The target was the toxin HicA from the Microgenomates group.

Target sequence: MSKLPFLKSREVLSLLFACGFEKVCTTGSHIRLRKGKHLVTVAFHSKGSIPVGTLKSIIRQSGLTQEEFFKRKP

Starting antibody Fv, with heavy (HC) and light (LC) chains each numbered sequentially: VH: QVQLVQSGAEVKKPGASVKVSCKAFGYTFTSNFIHWVRQAPGQGLEWVGWIYPYSGLTNYAQKFQGRVTMTRDTSISTAYMELSRLRSDDTAVYYCARLDLGEMDLDIWGQGTMVTVSS VL: DIQMTQSPSSVSASVGDRVTIACRASESIIVGVNWYQQRPGKAPQLLIYAADKLQSGVPSRFSGSGSGTDFTLTINSLQPEDFATYYCQQLLSPPYTFGGGTKLEIK

Predicted complex (target, then binder):
């Protein structure tokens, strides 16, 4: 519960959409998303989980707490 | 068994509103988006919008902004789509579909609800 | 908006034939596209997700391929039940557009 799960890039994108982020642009494998003033970049990989440190960075960029992110706060 | 069951066919006059329901069975309703997609007779599929039942957050295709409202009642695992100021070109089958968050695909579809708008 | 262009709009084929349906996006869909089958009078059903992954229960004669802007659905050795309309869809950016569809008819 309190431990960060292993997530694929696709799952992270889904959670960001559930939190109210929308794609702004795509450059190479990088997807940039925005919600208000918050900008988040996700490097997309078709295989494997993203590193936990990368997930923490994405959540930080979103301006959400871990709890808010996993509860998909809009 | 996972399924989505939609309300029955509707016949409406131009200017009226319609509200279509979509009841979920066999999975945790709040865990996945519900998308709404329509199909006019003999035509292709057109995305209308989505609702995220946990939060009630919505996203509508710009074409429907101001006319569509998507809601849900989590106590009965049911999503709703209401379309107002109906026109004859709103005649279509309206589908609800579950988005599988993990794979980002519409893996379960309702049976469709025919909405006919005629004078 | 991301435009999704399918070709051909219809194709006539015989049982046993191999058919290829193309889907082109107006920008890169790095997450891949999904493919759906719709039989007459029925709801669409998911066939392929993430460009090339087969949904559970879908026969192996269906395959998907492609990346970037160009995607392909292939049906090897057509069966009578495969005569239907096929749609691609992107789920990268709202509106989550579908291709115009490809109707597969028996020759």
């Amino acid at each position: 519960m309190s431990k960060l799960p292993f997530l694929k890039s696709r799952e992270v994108l889904s959670l960001l959409f559930a939190c109210g982020f929308e794609k702004v642009c795509t450059t190479g494998s990088h997807i940039r998303l925005r919600k208000g003033k918050h900008l988040v970049t996700v490097a997309f990989h078709s295989k494997g989980s993203i590193p936990v440190g990368t997930l923490k960075s994405i959540i930080r960029q979103s301006g959400l707490t871990q709890e808010e992110f996993f509860k998909r706060k809009p | 068994q996972v399924q989505l069951v939609q309300s029955g066919a509707e016949v409406k006059k131009p200017g009226a509103s319609v509200k279509v329901s979509c009841k979920a069975f066999g999975y945790t309703f709040t865990s996945n988006f519900i998308h709404w997609v329509r199909q006019a007779p003999g035509q292709g599929l057109e995305w209308v919008g989505w609702i995220y039942p946990y939060s009630g957050l919505t996203n509508y295709a710009q074409k429907f902004q101001g006319r569509v409202t998507m809601t849900r009642d989590t106590s009965i695992s049911t999503a709703y789509m209401e379309l107002s100021r109906l026109r004859s070109d709103d005649t279509a089958v309206y589908y609800c579909a579950r988005l599988d968050l993990g794979e980002m695909d519409l893996d379960i579809w309702g049976q469709g609800t025919m909405v006919t708008v005629s004078s | 908006d991301i435009q999704m262009t399918q070709s051909p709009s219809s194709v006539s084929a015989s049982v046993g034939d191999r058919v290829t349906i193309a889907c082109r996006a107006s920008e890169s869909i790095i997450v891949g596209v999904n493919w759906y089958q719709q039989r007459p009078g029925k709801a669409p059903q998911l066939l392929i997700y993430a460009a090339d992954k087969l949904q559970s229960g879908v026969p192996s004669r269906f395959s998907g391929s492609g990346s970037g802007t160009d995607f392909t659905l292939t049906i090897n050795s057509l069966q009578p039940e495969d005569f239907a309309t096929y749609y691609c869809q992107q789920l990268l950016s709202p509106p989550y557009t579908f291709g115009g569809g490809t109707k597969l008819e028996i020759k």

All structures and effects on binding are a prediction model's plausible estimates, and none was measured.

## Variant 1: HC Gly102 to Tyr

HC Gly102, in CDR-H3, only grazed the target's helical residues Arg10 and Glu11. Its mutation to Tyr left predicted stability about the same, and the starting design remained the parent. The ring packed against target Glu11 and Leu15, but this added contact brought no evident benefit.

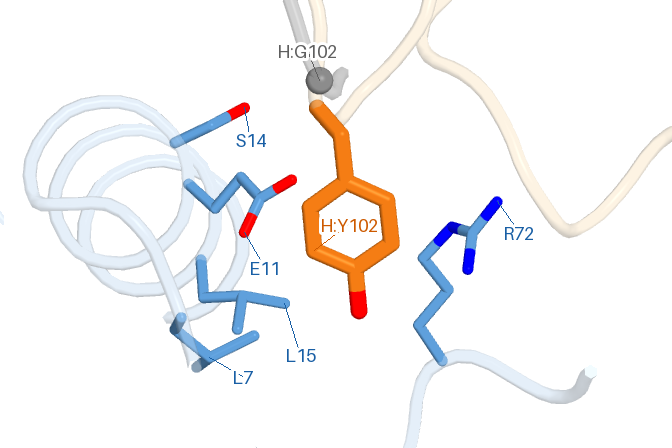
HC Gly102 to Tyr near target Glu11, Ser14 and Leu15, with the old residue gray, the new one orange and target residues blue. Here and below, any dashes link polar atoms that lie close in one sampled model; the text follows the consensus of the predictions, so the two can differ.

## Variant 2: HC Gly102 to Glu

The same glycine, close to target Arg10 and Glu11, was mutated to Glu. The calculation favored this variant, which became the parent. The new side chain lay against target Glu11, bringing like charges together, so the contacts did not readily explain the gain.

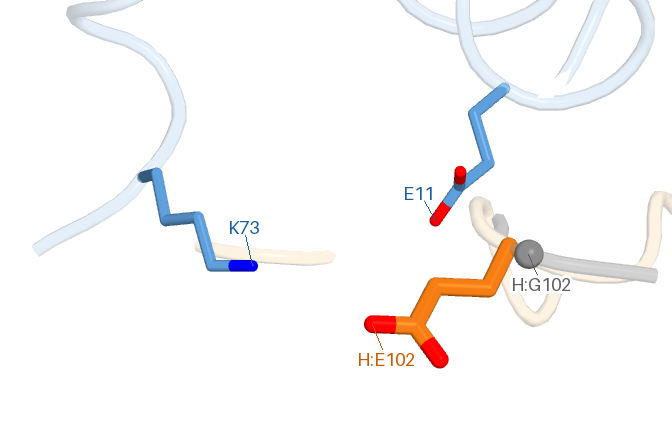
HC Gly102 to Glu, with target Glu11 and Lys73.

## Variant 3: HC Tyr52 to Arg

HC Tyr52, in CDR-H2, packed against target Ala18 and Arg72 and hydrogen-bonded to the latter. Arg was predicted to destabilize the complex severely and was not kept. No reliable binding geometry emerged. Lost aromatic packing was a likely cause, perhaps compounded by a positive charge beside target Arg72.

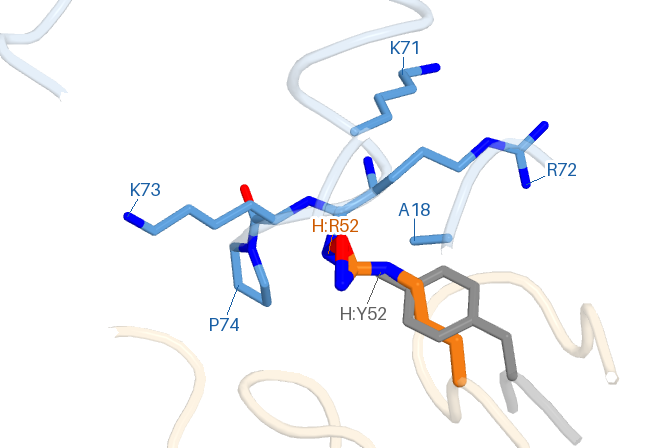
HC Tyr52 to Arg, with target Ala18, Lys71 and Arg72.

## Variant 4: LC Leu91 to Tyr

LC Leu91, in CDR-L3, made marginal contact with target Phe17. Tyr was disfavored by the calculation, and Leu stayed. The antibody adopted a different pose, in which LC Tyr91 packed against target Arg10 and formed a backbone hydrogen bond with it. The larger ring may have fitted poorly in the original arrangement.

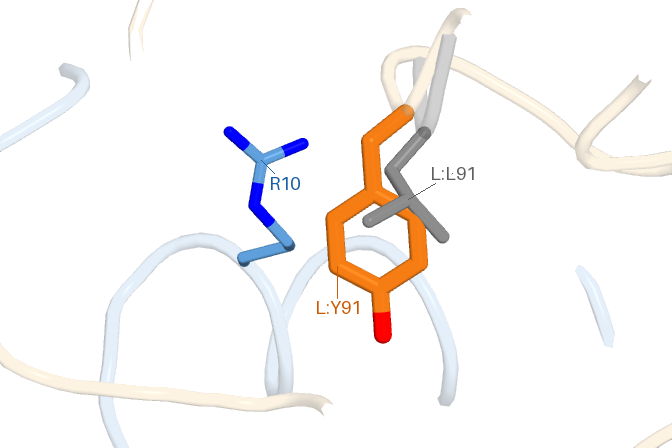
LC Leu91 to Tyr beside target Arg10, with the parent overlaid on the new pose.

## Variant 5: HC Tyr54 to Asn

In the parent, HC Tyr54 of CDR-H2 lightly touched target Lys71 and Arg72. A large destabilization was predicted for Asn, which was discarded. It brushed the same residues, leaving the size of the loss unexplained by the contacts.

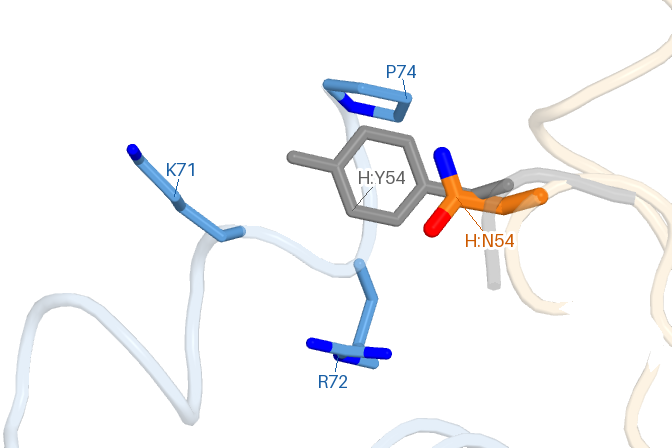
HC Tyr54 to Asn, with target Lys71, Arg72 and Pro74.

## Variant 6: LC Pro94 to Asp

LC Pro94, in CDR-L3, had no persistent target contact. The calculation strongly disfavored Asp, so the parent was retained. The variant could not be placed on the target with confidence. Repulsion from nearby target Glu22 was one possible reason.

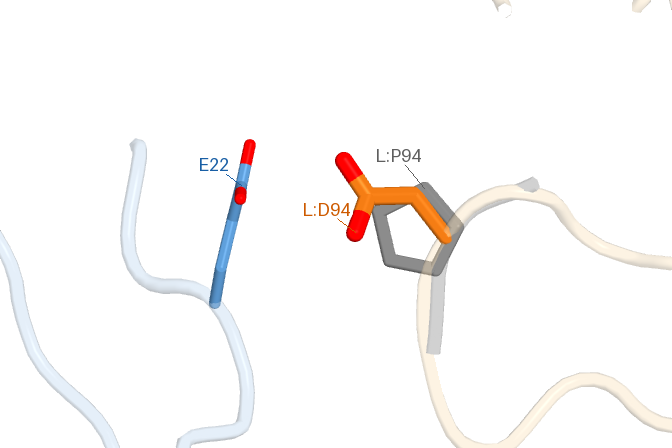
LC Pro94 to Asp near target Glu22, with the variant overlaid on the parent's pose.

## Variant 7: HC Thr30 to Pro

HC Thr30, in CDR-H1, did not consistently reach the target. Pro was computed to be roughly neutral and was not adopted. It formed no lasting contact either, which probably explained the tolerance.

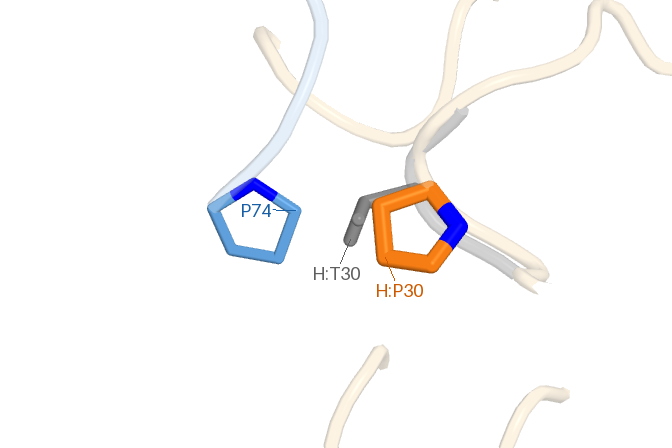
HC Thr30 to Pro, with target Pro74.

## Variant 8: HC Tyr54 to Phe and HC Leu101 to Arg

HC Tyr54 grazed target Lys71 and Arg72, while HC Leu101 of CDR-H3 held target Ser14 through packing and a backbone hydrogen bond. Together, the mutations were predicted to destabilize the complex, and neither was kept.

HC Phe54 brushed target Phe70. HC Arg101 formed a salt bridge with target Glu11 and hydrogen bonds involving backbone atoms with target Phe6 and Lys8. The pose shifted: HC Phe33 moved from target Phe17 and Ala18 to Glu11 and Ser14, HC Trp50 gained target Ser14, and HC Tyr52 lost target Ala18. The polar contacts may not have repaid the lost hydrophobic packing, although neither mutation was tested alone.

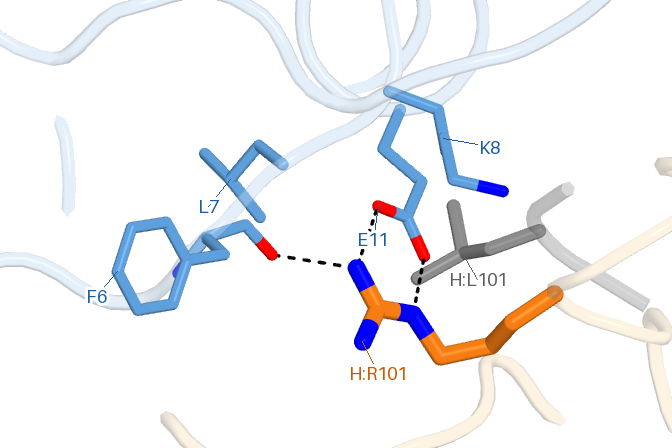
HC Leu101 to Arg near target Phe6, Lys8 and Glu11, with the parent overlaid on the new pose.

## Variant 9: HC Leu101 to Met

HC Leu101, which rested on target Ser14, was mutated to Met. This was predicted to stabilize the complex greatly, and the variant became the parent. Met preserved the packing and backbone hydrogen bond at target Ser14 and also reached Leu15. Its longer, unbranched side chain probably followed the helix surface better while remaining nonpolar.

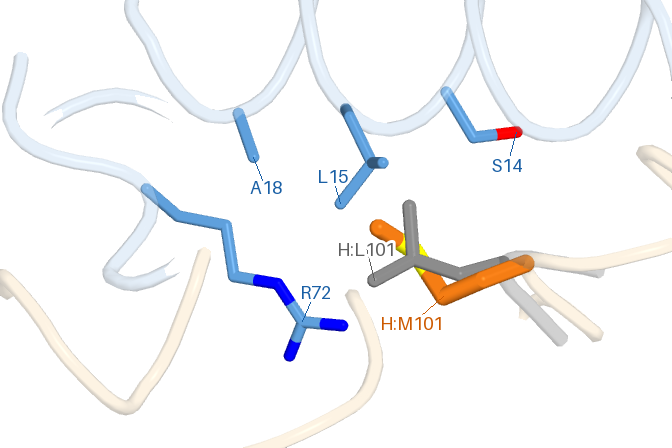
HC Leu101 to Met, with target Ser14, Leu15 and Ala18.

## Variant 10: HC Tyr52 to Glu

HC Tyr52 still contacted target Ala18 and Arg72, with a hydrogen bond to the arginine. Glu was heavily disfavored by the calculation and was dropped. No dependable pose was found, even though the charge complemented target Arg72. The poor results with both charges suggested that this site depended on the ring's packing.

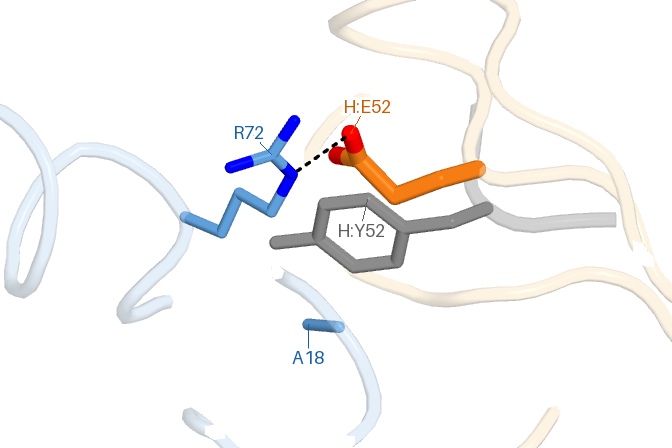
HC Tyr52 to Glu, with target Ala18 and Arg72.

## Variant 11: HC Phe33 to Leu and HC Asp105 to Ser

HC Phe33, in CDR-H1, lay against target Phe17 and Ala18, whereas HC Asp105, in CDR-H3, had no regular target contact. The pair was predicted to stabilize the complex, and both mutations were carried forward.

HC Leu33 retained only target Ala18, and HC Ser105 stayed clear of the target. Nearby, HC Trp50 gained packing against target Phe17, as did HC Leu57 against target Cys19. A smaller residue at HC position 33 may have let CDR-H2 settle closer, but the two mutations' contributions could not be separated.

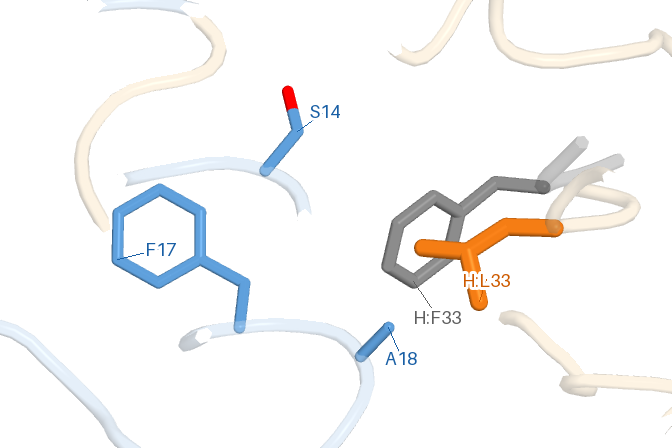
HC Phe33 to Leu, with target Ser14, Phe17 and Ala18.

## Variant 12: LC Ile30 to Val

LC Ile30, in CDR-L1, sat among target Thr26, Ser29, Ile31 and Phe44. Shortening it to Val had little predicted effect, and the parent stood. Val kept only target Phe44, but LC Leu92 picked up target Ile31, possibly compensating.

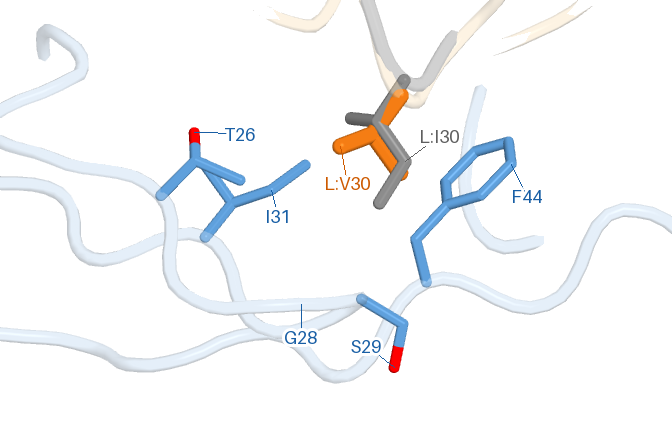
LC Ile30 to Val, with target Thr26, Ser29, Ile31 and Phe44.

## Variant 13: LC Ser93 to Gly and LC Pro94 to Gly

In CDR-L3, LC Ser93 skimmed target Lys23, and LC Pro94 now packed against Glu22 on the same target strand. The calculation was indifferent to the double mutation, which was not retained. LC Gly93 still skimmed target Lys23, LC Gly94 lost its contact, and LC Leu92 gained target Ile31. The proline ring thus appeared dispensable, at least in this combination.

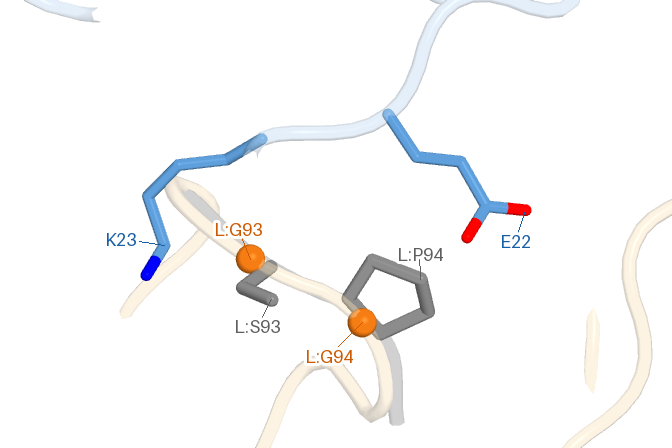
LC Ser93 to Gly and LC Pro94 to Gly, with target Glu22 and Lys23.

## Variant 14: HC Tyr52 to Pro

In this parent, HC Tyr52 packed against target Ala18 and Lys71. Pro was predicted to destabilize the complex, so Tyr remained. Pro scarcely reached target Ala18, and HC Leu57 lost target Cys19. The small ring probably could not span the surface that Tyr covered and may also have altered the loop.

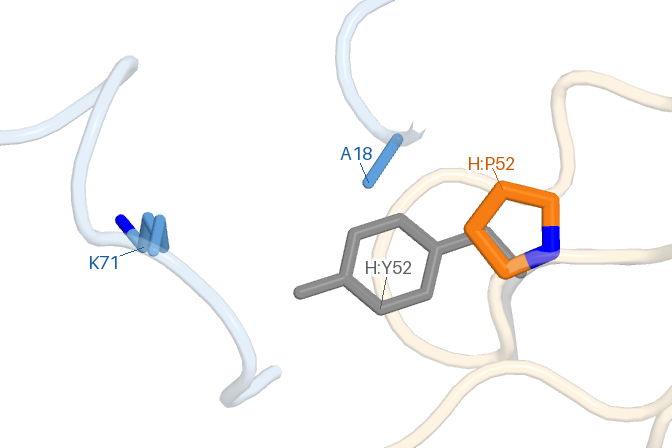
HC Tyr52 to Pro, with target Ala18 and Lys71.

## Variant 15: HC Leu33 to Val and HC Leu57 to Asp

HC Leu33 and HC Leu57 rested on target Ala18 and Cys19, respectively. Computed stability hardly changed with the two mutations, and the parent was kept. Both new residues made only glancing contact with target Ala18, suggesting that neither leucine's packing was essential.

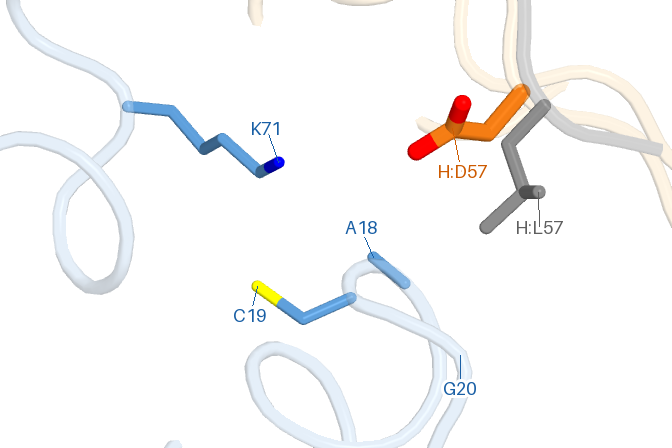
HC Leu57 to Asp, with target Ala18, Cys19 and Gly20.

## Variant 16: HC Trp50 to Phe

HC Trp50, in CDR-H2, covered target Phe17 and Ala18. Phe was neither favored nor disfavored by the calculation, and Trp stayed. The smaller ring only just reached target Phe17, while HC Leu57 moved from target Cys19 to Gly20. The full bulk of the indole was apparently unnecessary.

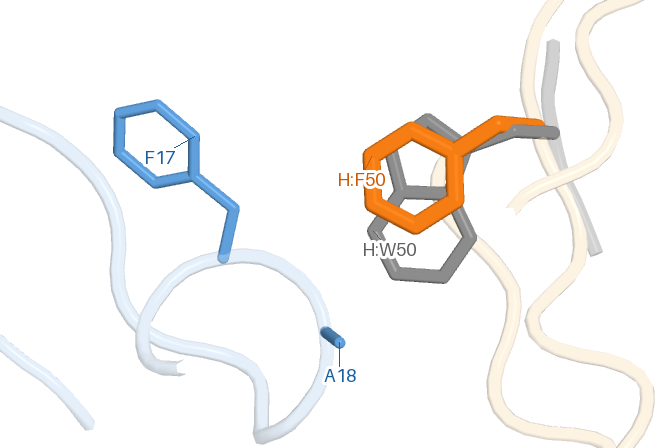
HC Trp50 to Phe, with target Phe17 and Ala18.

## Variant 17: LC Tyr96 to Ser

LC Tyr96, in CDR-L3, made slight contact with target Phe17. Predicted stability was essentially unchanged with Ser, which was not adopted. Ser had no sustained target contact, implying that the ring had contributed little.

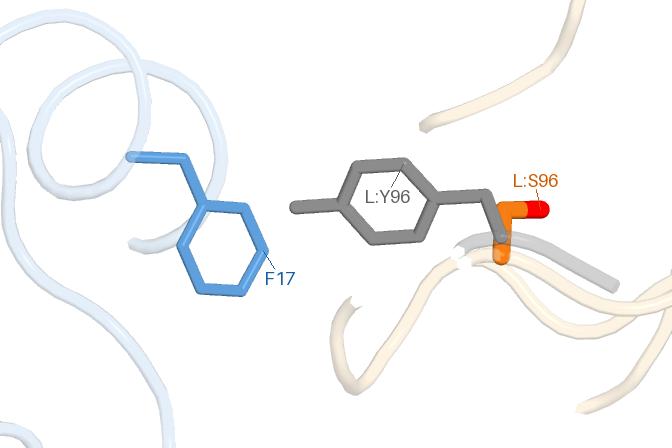
LC Tyr96 to Ser, with target Phe17.

## Final design and predicted preferences

Variant 11 was the best overall, carrying HC Phe33 to Leu, HC Leu101 to Met, HC Gly102 to Glu and HC Asp105 to Ser. The calculation strongly favored it over the start and modelled its interface with confidence.

Final sequence: VH: QVQLVQSGAEVKKPGASVKVSCKAFGYTFTSNLIHWVRQAPGQGLEWVGWIYPYSGLTNYAQKFQGRVTMTRDTSISTAYMELSRLRSDDTAVYYCARLDMEEMSLDIWGQGTMVTVSS VL: DIQMTQSPSSVSASVGDRVTIACRASESIIVGVNWYQQRPGKAPQLLIYAADKLQSGVPSRFSGSGSGTDFTLTINSLQPEDFATYYCQQLLSPPYTFGGGTKLEIK

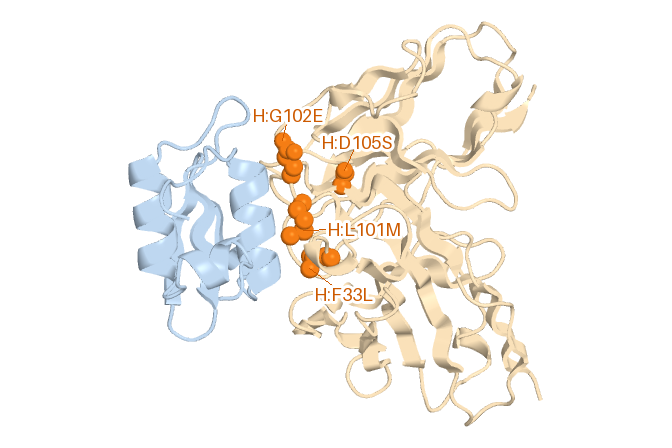
The final complex, with the target pale blue, the antibody pale orange and side chains differing from the start as orange spheres.

The predictions favored nonpolar packing along the target helix bearing Ser14, Phe17 and Ala18. The clearest preferences were for flexible Met at HC position 101 and Tyr at HC position 52, with Tyr also preferred to Asn at HC position 54, beside target Lys71. Glu was favored at HC position 102, perhaps because it could join HC Glu103 in a salt bridge to target Lys8, as it did in the final model.

Other modelled contacts were never varied. HC Met104 packed against target Arg10 and Phe17, HC Asn59 hydrogen-bonded to target Glu22, LC Glu27 paired with target Lys23, and LC Val31 engaged target Arg10 and Phe44. Smaller side chains were tolerated at HC positions 33 and 50 and LC positions 30 and 96.

The calculations argued against Arg, Glu or Pro at HC position 52 and Asp at LC position 94. They also disfavored changes that gained contacts while moving the antibody from its pose, as seen with LC Tyr91 and with HC Phe54 and HC Arg101 together.